The target is a Streptomyces protein containing a resolvase/invertase-type recombinase catalytic domain. Its site spans helices, loops and a little strand, and mixes exposed hydrophobic side chains with histidines and charged residues, many of them arginines.

Target sequence: MTTPPPLAFIYDRNVIQSTQHLDMRLTGCRNYADRHGWVVADQWIDLGDDALEEARPRFGALLEIMRREAPFRPVICLVHNWSRLAHDGGLRSALQTRVALAGGYCATTFDESDERSHAVLVGRGDA

The starting design is a 68-residue minibinder: QYVYSEEELRAIRWAERLMRKQREGVKAAGITDPRILDEFAKDQESLYQSFLEQIRRNGLSDIKYEPD

The two are predicted to dock like this:
């Protein structure tokens, strides 16, 4: 009767084609997951215009897999820092809400998370 | 107030050099789209502050940099 370890879905974005900082951030996320005993599922990266727009097709692909796994284990969207979701607070909150609705939560490599804010992020219709 | 060690200051100077190289690369590539330039500027500021915060929280434990 053992619960599988949490599954980490690494997300990043890059508007400019500079691979060195991206590679360092992805390595940082993998190391963070390893230190916490989280299994890394994969990495999803939105590039160029996709990194600016709300659509975020790779983020969307991440969420589809997260929804399938959420009934069976904790699922975590892991980013380097909050700006990897967005600089705009409204857009960042919208993306965090999409993760919460998929059954998971977001965390950064700086020991920040929205796990305890889940009810606020998903918005209660019975307000 | 956090006081950076000499080794931490070297890592910070490395990060500053890398960010300057990235800004030069954007200019050399002829990128003029204001949406991309604005996002790039915000990314540089945010990532720099995150790098400093990482040092303040964890020292250099998770940072590999090229010395001067």
């Amino acid at each position: 009767m053992t619960t599988p370890p949490p599954l980490a879905f690494i997300y990043d974005r890059n508007v400019i084609q500079s691979t060195q900082h991206l590679d360092m951030r992805l390595t940082g996320c993998r190391n963070y997951a390893d230190r916490h005993g989280w299994v890394v599922a994969d990495q999803w990266i939105d590039l160029g215009d996709d990194a600016l727009e709300e659509a975020r097709p790779r983020f969307g692909a991440l969420l589809e897999i997260m929804r399938r796994e959420a009934p069976f284990r904790p699922v975590i969207c892991l980013v380097h820092n909050w700006s990897r979701l967005a600089h705009d607070g409204g857009l960042r909150s919208a993306l965090q809400t999409r993760v919460a609705l998929a059954g998971g939560y977001c965390a950064t490599t700086f020991d920040e998370s929205d796990e305890r804010s889940h009810a606020v992020l998903v918005g209660r219709g019975d307000a | 107030q956090y006081v950076y060690s000499e080794e931490e200051l070297r890592a910070i100077r490395w990060a500053e050099r890398l960010m300057r190289k990235q800004r030069e690369g954007v200019k050399a590539a002829g990128i003029t789209d204001p949406r991309i330039l604005d996002e790039f500027a915000k990314d540089q500021e945010s990532l720099y502050q995150s790098f400093l915060e990482q040092i303040r929280r964890n020292g250099l434990s998770d940072i590999k940099y090229e010395p001067d």

Every structure and effect on binding described here is computed, not measured. Each variant makes changes to the incumbent, the best binder so far, and is compared with it.

## Variant 1: positions 40 and 57

Changing phenylalanine 40 to methionine and arginine 57 to glutamate is predicted to diminish binding. In the incumbent, Phe40 rests on target Ile16, while Arg57 grips target Phe110 and forms a salt bridge with Asp111. The variant has no reliable pose, so repulsion between Glu57 and that aspartate is only a plausible cause.

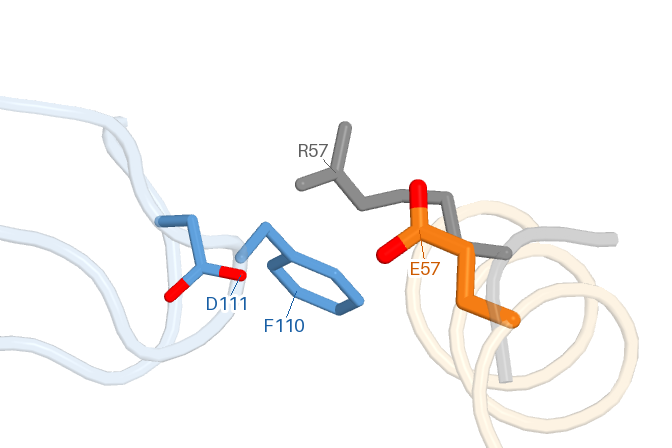
Arginine 57 (gray) to glutamate (orange), with target Phe110 and Asp111 (blue). The close-ups each come from a single predicted structure, whose polar contacts are dashed; only those that persist from model to model count as bonds in the text.

## Variant 2: positions 15 and 50

Alanine 15 to tyrosine, with serine 50 to phenylalanine, is predicted to boost binding greatly. Tyr15 reaches from the first helix to target His21 and Met24, where alanine makes no lasting contact. Phe50 trades serine's hydrogen bond to target Asn81 for packing and stays against Phe110. Either ring may help by burying more surface, and both are carried forward.

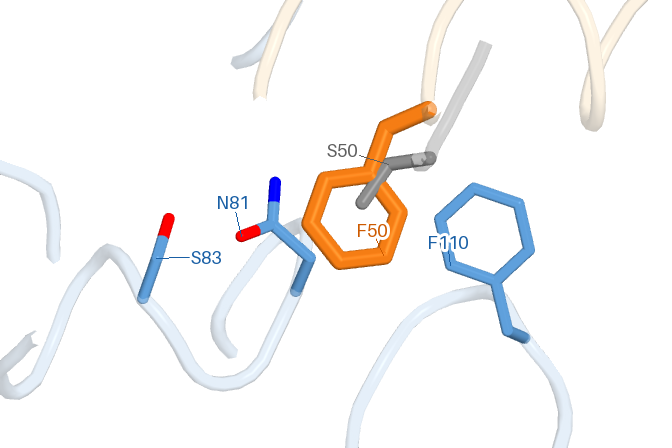
Serine 50 to phenylalanine, beside target Asn81, Ser83 and Phe110.

## Variant 3: positions 14 and 22

Together, tryptophan 14 to serine and glutamine 22 to leucine are predicted to diminish binding sharply. Trp14 lies against target Met24, and Gln22 hydrogen-bonds to target Ser18 and His21. The variant cannot be placed with confidence; losing the ring and the amide at once may loosen the first helix's hold.

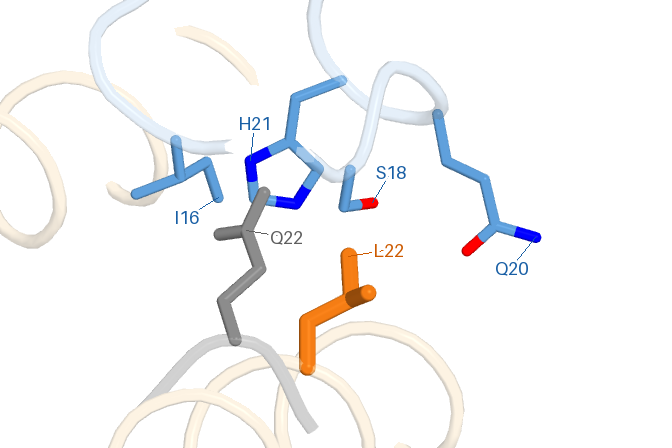
Glutamine 22 to leucine, near target Ile16, Ser18 and His21.

## Variant 4: positions 39 and 43

Predicted binding is greatly diminished by glutamate 39 to leucine and aspartate 43 to leucine. On the second helix, Glu39 pairs with target Arg13, while Asp43 pairs with target Arg84 and hydrogen-bonds to His87. Leucine can do none of this, which may be why no convincing pose emerges.

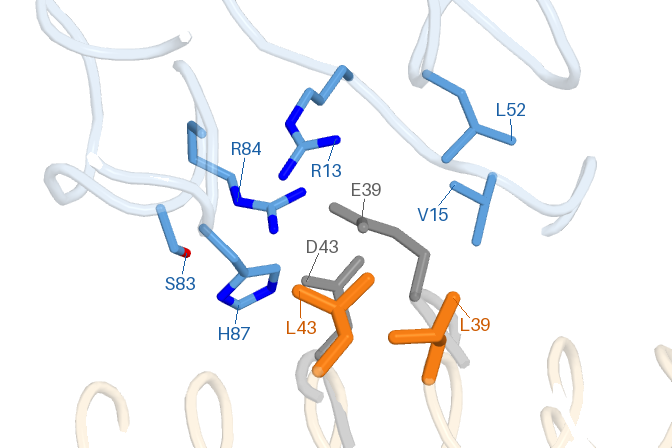
Glutamate 39 and aspartate 43 to leucine, laid onto the incumbent's pose by target Arg13, Arg84 and His87.

## Variant 5: positions 47 and 54

Changing leucine 47 to aspartate and glutamine 54 to glutamate is predicted to boost binding. Leu47 merely leans on target Arg25 and Arg84, whereas Asp47 forms a salt bridge with Arg25. Glu54 loses glutamine's hydrogen bond to target His80 and only grazes Phe110. The new charge pair seems the likelier benefit, and both changes are kept.

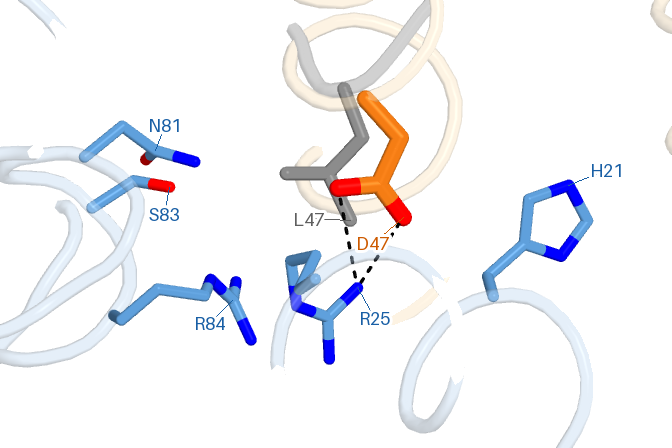
Leucine 47 to aspartate, among target His21, Arg25 and Arg84.

## Variant 6: positions 22 and 50

Glutamine 22 to alanine, with phenylalanine 50 back to serine, boosts predicted binding. Ala22 gives up a hydrogen bond to target His21 and packing on Ile16, which the binder's Ile31 and Ile36 now contact. Ser50 regains its hydrogen bond to target Asn81. Their contributions cannot be separated, and both join the incumbent.

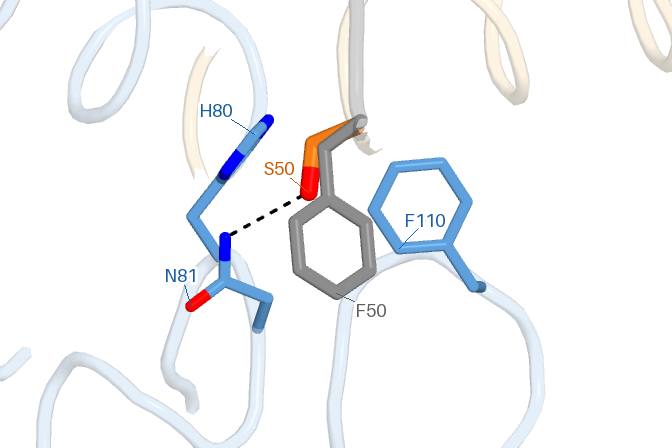
Phenylalanine 50 to serine, with target His80, Asn81 and Phe110.

## Variant 7: positions 26 and 43

Valine 26 to arginine and aspartate 43 to glutamate are predicted to diminish binding severely. Val26 sits against target Ile16, and Asp43 engages target Arg84 and His87. No dependable pose results. Arginine may suit the hydrophobic patch poorly, or the longer acid may overreach its partners.

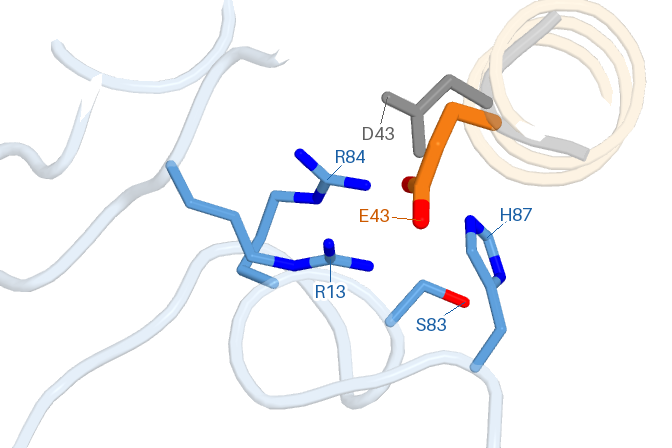
Aspartate 43 to glutamate, laid onto the incumbent's pose near target Arg13, Arg84 and His87.

## Variant 8: positions 39 and 42

With glutamate 39 to glycine and lysine 42 to histidine, binding is predicted to diminish steeply. Glu39 pairs with target Arg13 and lies along Val15 and Leu52, while Lys42 meets target His87. The variant's placement is uncertain, but glycine removes the acid and may also destabilize the helix.

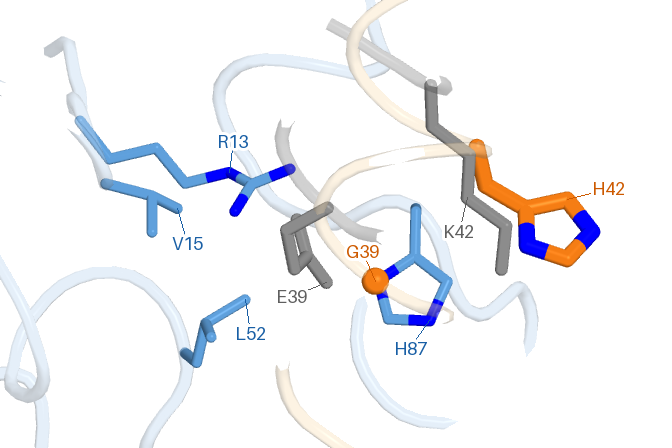
Glutamate 39 to glycine and lysine 42 to histidine, with target Arg13, Val15, Leu52 and His87.

## Variant 9: positions 40 and 62

Changing phenylalanine 40 to isoleucine and aspartate 62 to serine greatly diminishes predicted binding. Ile40 keeps contact with target Ile16 and exchanges Gln17 for Val15, but the binder's Val26 and Ile36 come away from Ile16. In the binder's tail, Ser62 loses the salt bridge to target Arg35. Either disruption could be responsible.

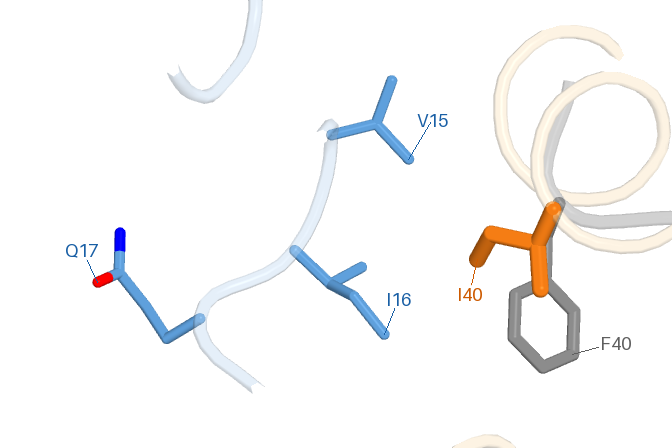
Phenylalanine 40 to isoleucine, beside target Val15, Ile16 and Gln17.

## Variant 10: positions 18 and 22

Leucine 18 to glutamate, paired with alanine 22 to leucine, is predicted to diminish binding. Glu18 hardly reaches target Gln20 and His21, which leucine covers. Leu22 gains target Ile16 and Thr19, yet the binder's Ile31 and Ile36 lose Ile16, so the added bulk may displace existing packing.

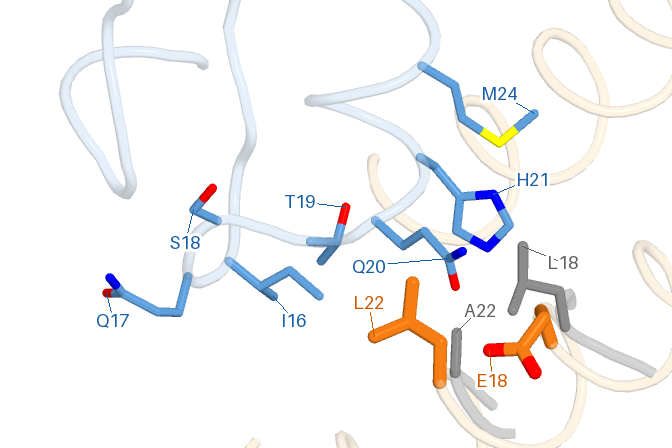
Leucine 18 to glutamate and alanine 22 to leucine, with target Ile16, Thr19, Gln20 and His21.

## Variant 11: positions 18 and 57

Binding is predicted to diminish sharply with leucine 18 to tyrosine and arginine 57 to glutamate. Tyr18 keeps the packing on target Gln20 and His21 and adds hydrogen bonds to their backbone. Glu57, however, loses the salt bridge to target Asp111 and most contact with Phe110, probably the larger effect.

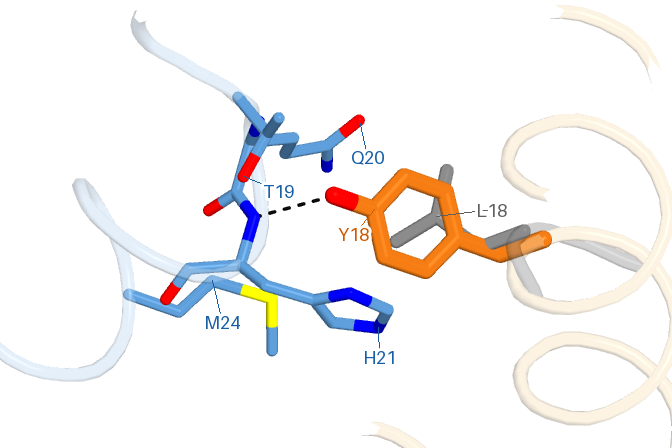
Leucine 18 to tyrosine, near target Gln20 and His21.

## Variant 12: positions 47 and 57

Aspartate 47 to threonine and arginine 57 to phenylalanine are predicted to diminish binding greatly. Thr47 offers target Arg25 a hydrogen bond in place of a salt bridge, and Phe57 keeps no stable hold on target Phe110 or Asp111. The missing charge pairs are a likely cause.

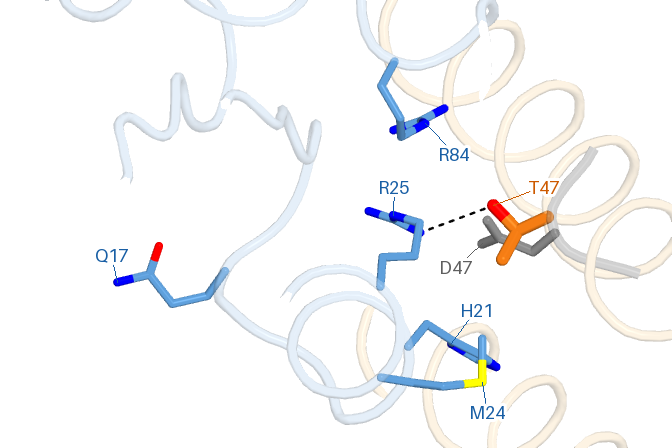
Aspartate 47 to threonine, with target Gln17, His21 and Arg25.

## Variant 13: positions 14 and 15

Tryptophan 14 to valine and tyrosine 15 to asparagine leave predicted binding about the same. Both positions lose their packing on target Met24, although Asn15 hydrogen-bonds to target His21. That bond may compensate, or the rings may matter little in this design. The incumbent stays.

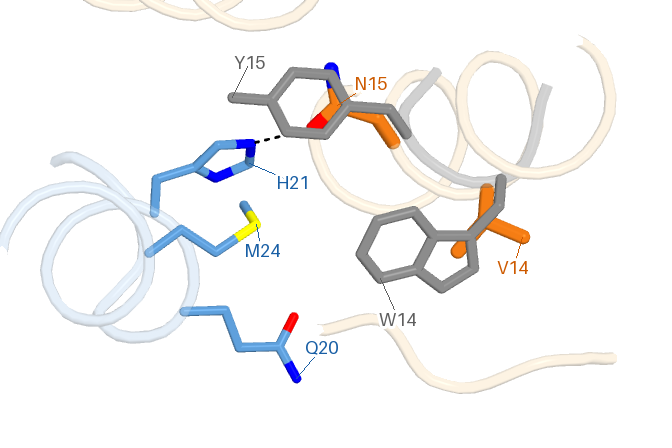
Tryptophan 14 to valine and tyrosine 15 to asparagine, by target Gln20, His21 and Met24.

## Variant 14: positions 64 and 66

Little difference in binding is predicted for lysine 64 to proline with glutamate 66 to arginine. Neither original tail residue holds the target steadily. Pro64 gains contact with target Met24, to no evident benefit, and Arg66 remains free. Neither change is kept.

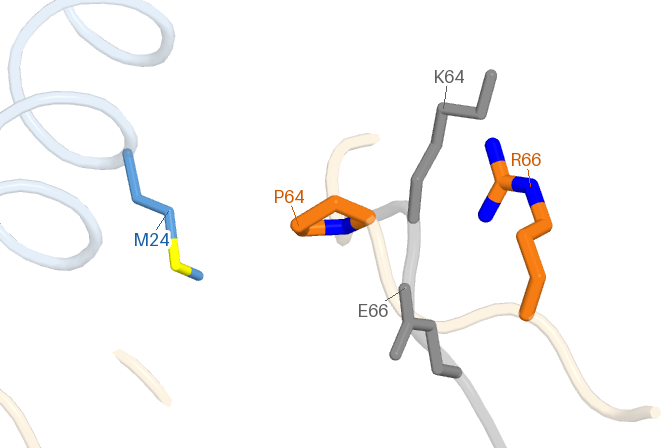
Lysine 64 to proline and glutamate 66 to arginine, with target Met24.

## Variant 15: positions 46 and 54

Changing serine 46 to asparagine and glutamate 54 to leucine is predicted to diminish binding. Asn46 turns glancing contacts with target Asn81 and Ser83 into hydrogen bonds, and position 54 still only brushes target Phe110. These contacts do not explain the outcome, though packing lost elsewhere on target Ile16 and Gln17 might.

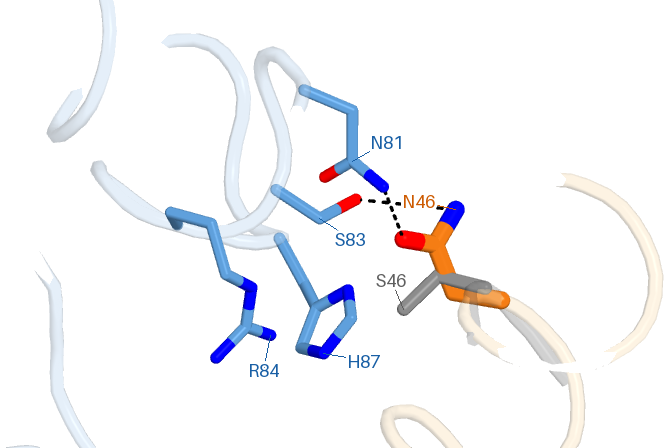
Serine 46 to asparagine, among target Asn81, Ser83, Arg84 and His87.

## Variant 16: positions 47 and 54

Aspartate 47 to isoleucine, with glutamate 54 to methionine, strongly diminishes predicted binding. Met54 now lies against target Met24, His80 and Phe110. Ile47 touches target Arg25 but forfeits the salt bridge and the hydrogen bond to target Gln17, losses that the added packing apparently cannot repay.

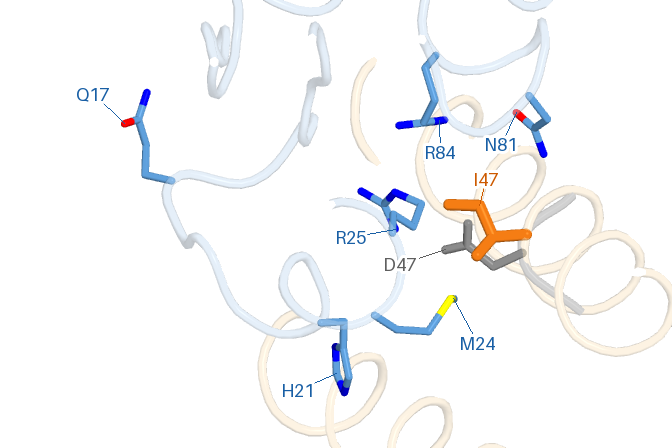
Aspartate 47 to isoleucine, near target Gln17, His21 and Arg25.

## Variant 17: positions 14 and 47

Tryptophan 14 to tyrosine and aspartate 47 to asparagine are predicted to diminish binding. Tyr14 retains little contact with target Met24. Asn47 hydrogen-bonds to target Asn81 and Arg84 but has no salt bridge to Arg25. Since asparagine resembles aspartate in shape, charge may be what matters here.

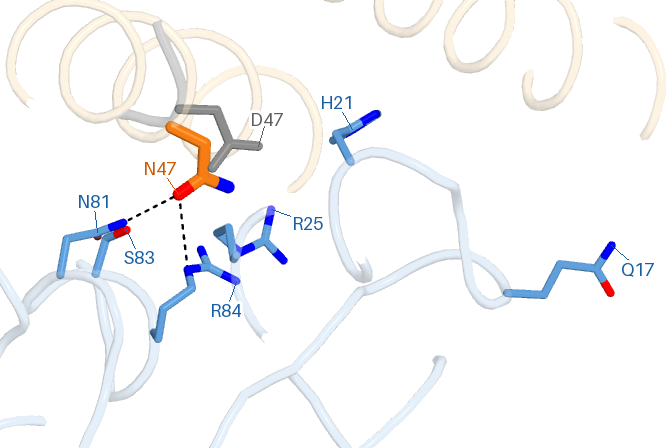
Aspartate 47 to asparagine, with target Arg25, Asn81 and Arg84.

## Variant 18: positions 19 and 54

Predicted binding is essentially unchanged by methionine 19 to arginine and glutamate 54 to glutamine. Before and after, these positions only skim target His21 and Phe110, respectively. This supports Asp47 as the useful change in variant 5, and the incumbent stands.

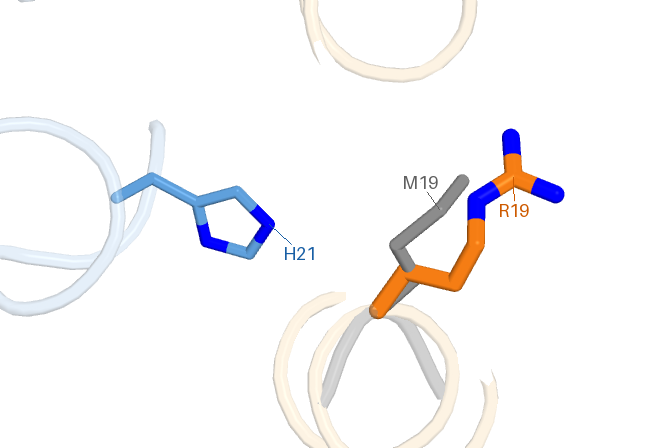
Methionine 19 to arginine, beside target His21.

## The resulting design

The best design overall is variant 6: QYVYSEEELRAIRWYERLMRKAREGVKAAGITDPRILDEFAKDQESDYQSFLEEIRRNGLSDIKYEPD

It carries alanine 15 to tyrosine, glutamine 22 to alanine, leucine 47 to aspartate and glutamine 54 to glutamate, with serine restored at position 50. Together these changes are predicted to boost binding greatly over the start, and the interface is modelled with confidence.

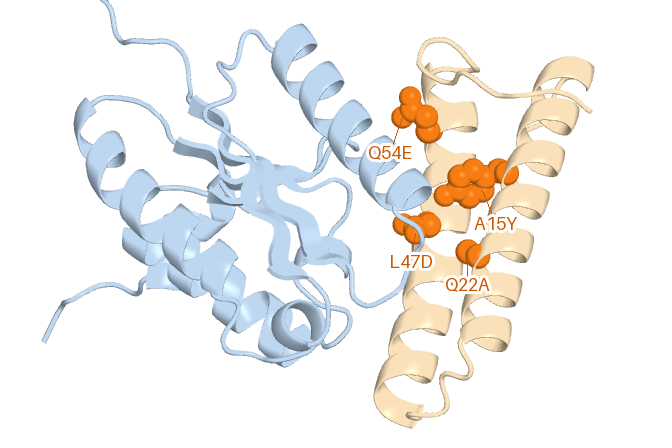
The final complex, with the target pale blue, the binder pale orange and side chains that differ from the start as orange spheres.

## What the target wants

Because the changes come in pairs, the role of each position is inferred. Above all, the predictions favor matched charges along the binder's second helix: Glu39, Asp43 and Asp47 facing target Arg13, Arg84 and Arg25, and Arg57 meeting target Asp111 and Phe110. In the tail, Asp62 adds a pairing with target Arg35.

They also favor a hydrophobic cluster of binder Val26, Ile31, Ile36 and Phe40 around target Ile16, with small residues at positions 22 and 50. On the first helix, Trp14, Tyr15 and Leu18 cover target Gln20, His21 and Met24, though valine and asparagine can replace the two rings at little predicted cost.

The predictions argue against removing those interface acids, lengthening Asp43, replacing Arg57 or Phe40, charging position 26 or putting leucine at 22. Extra packing or hydrogen bonds elsewhere do not rescue variants that give up Asp47 or Arg57.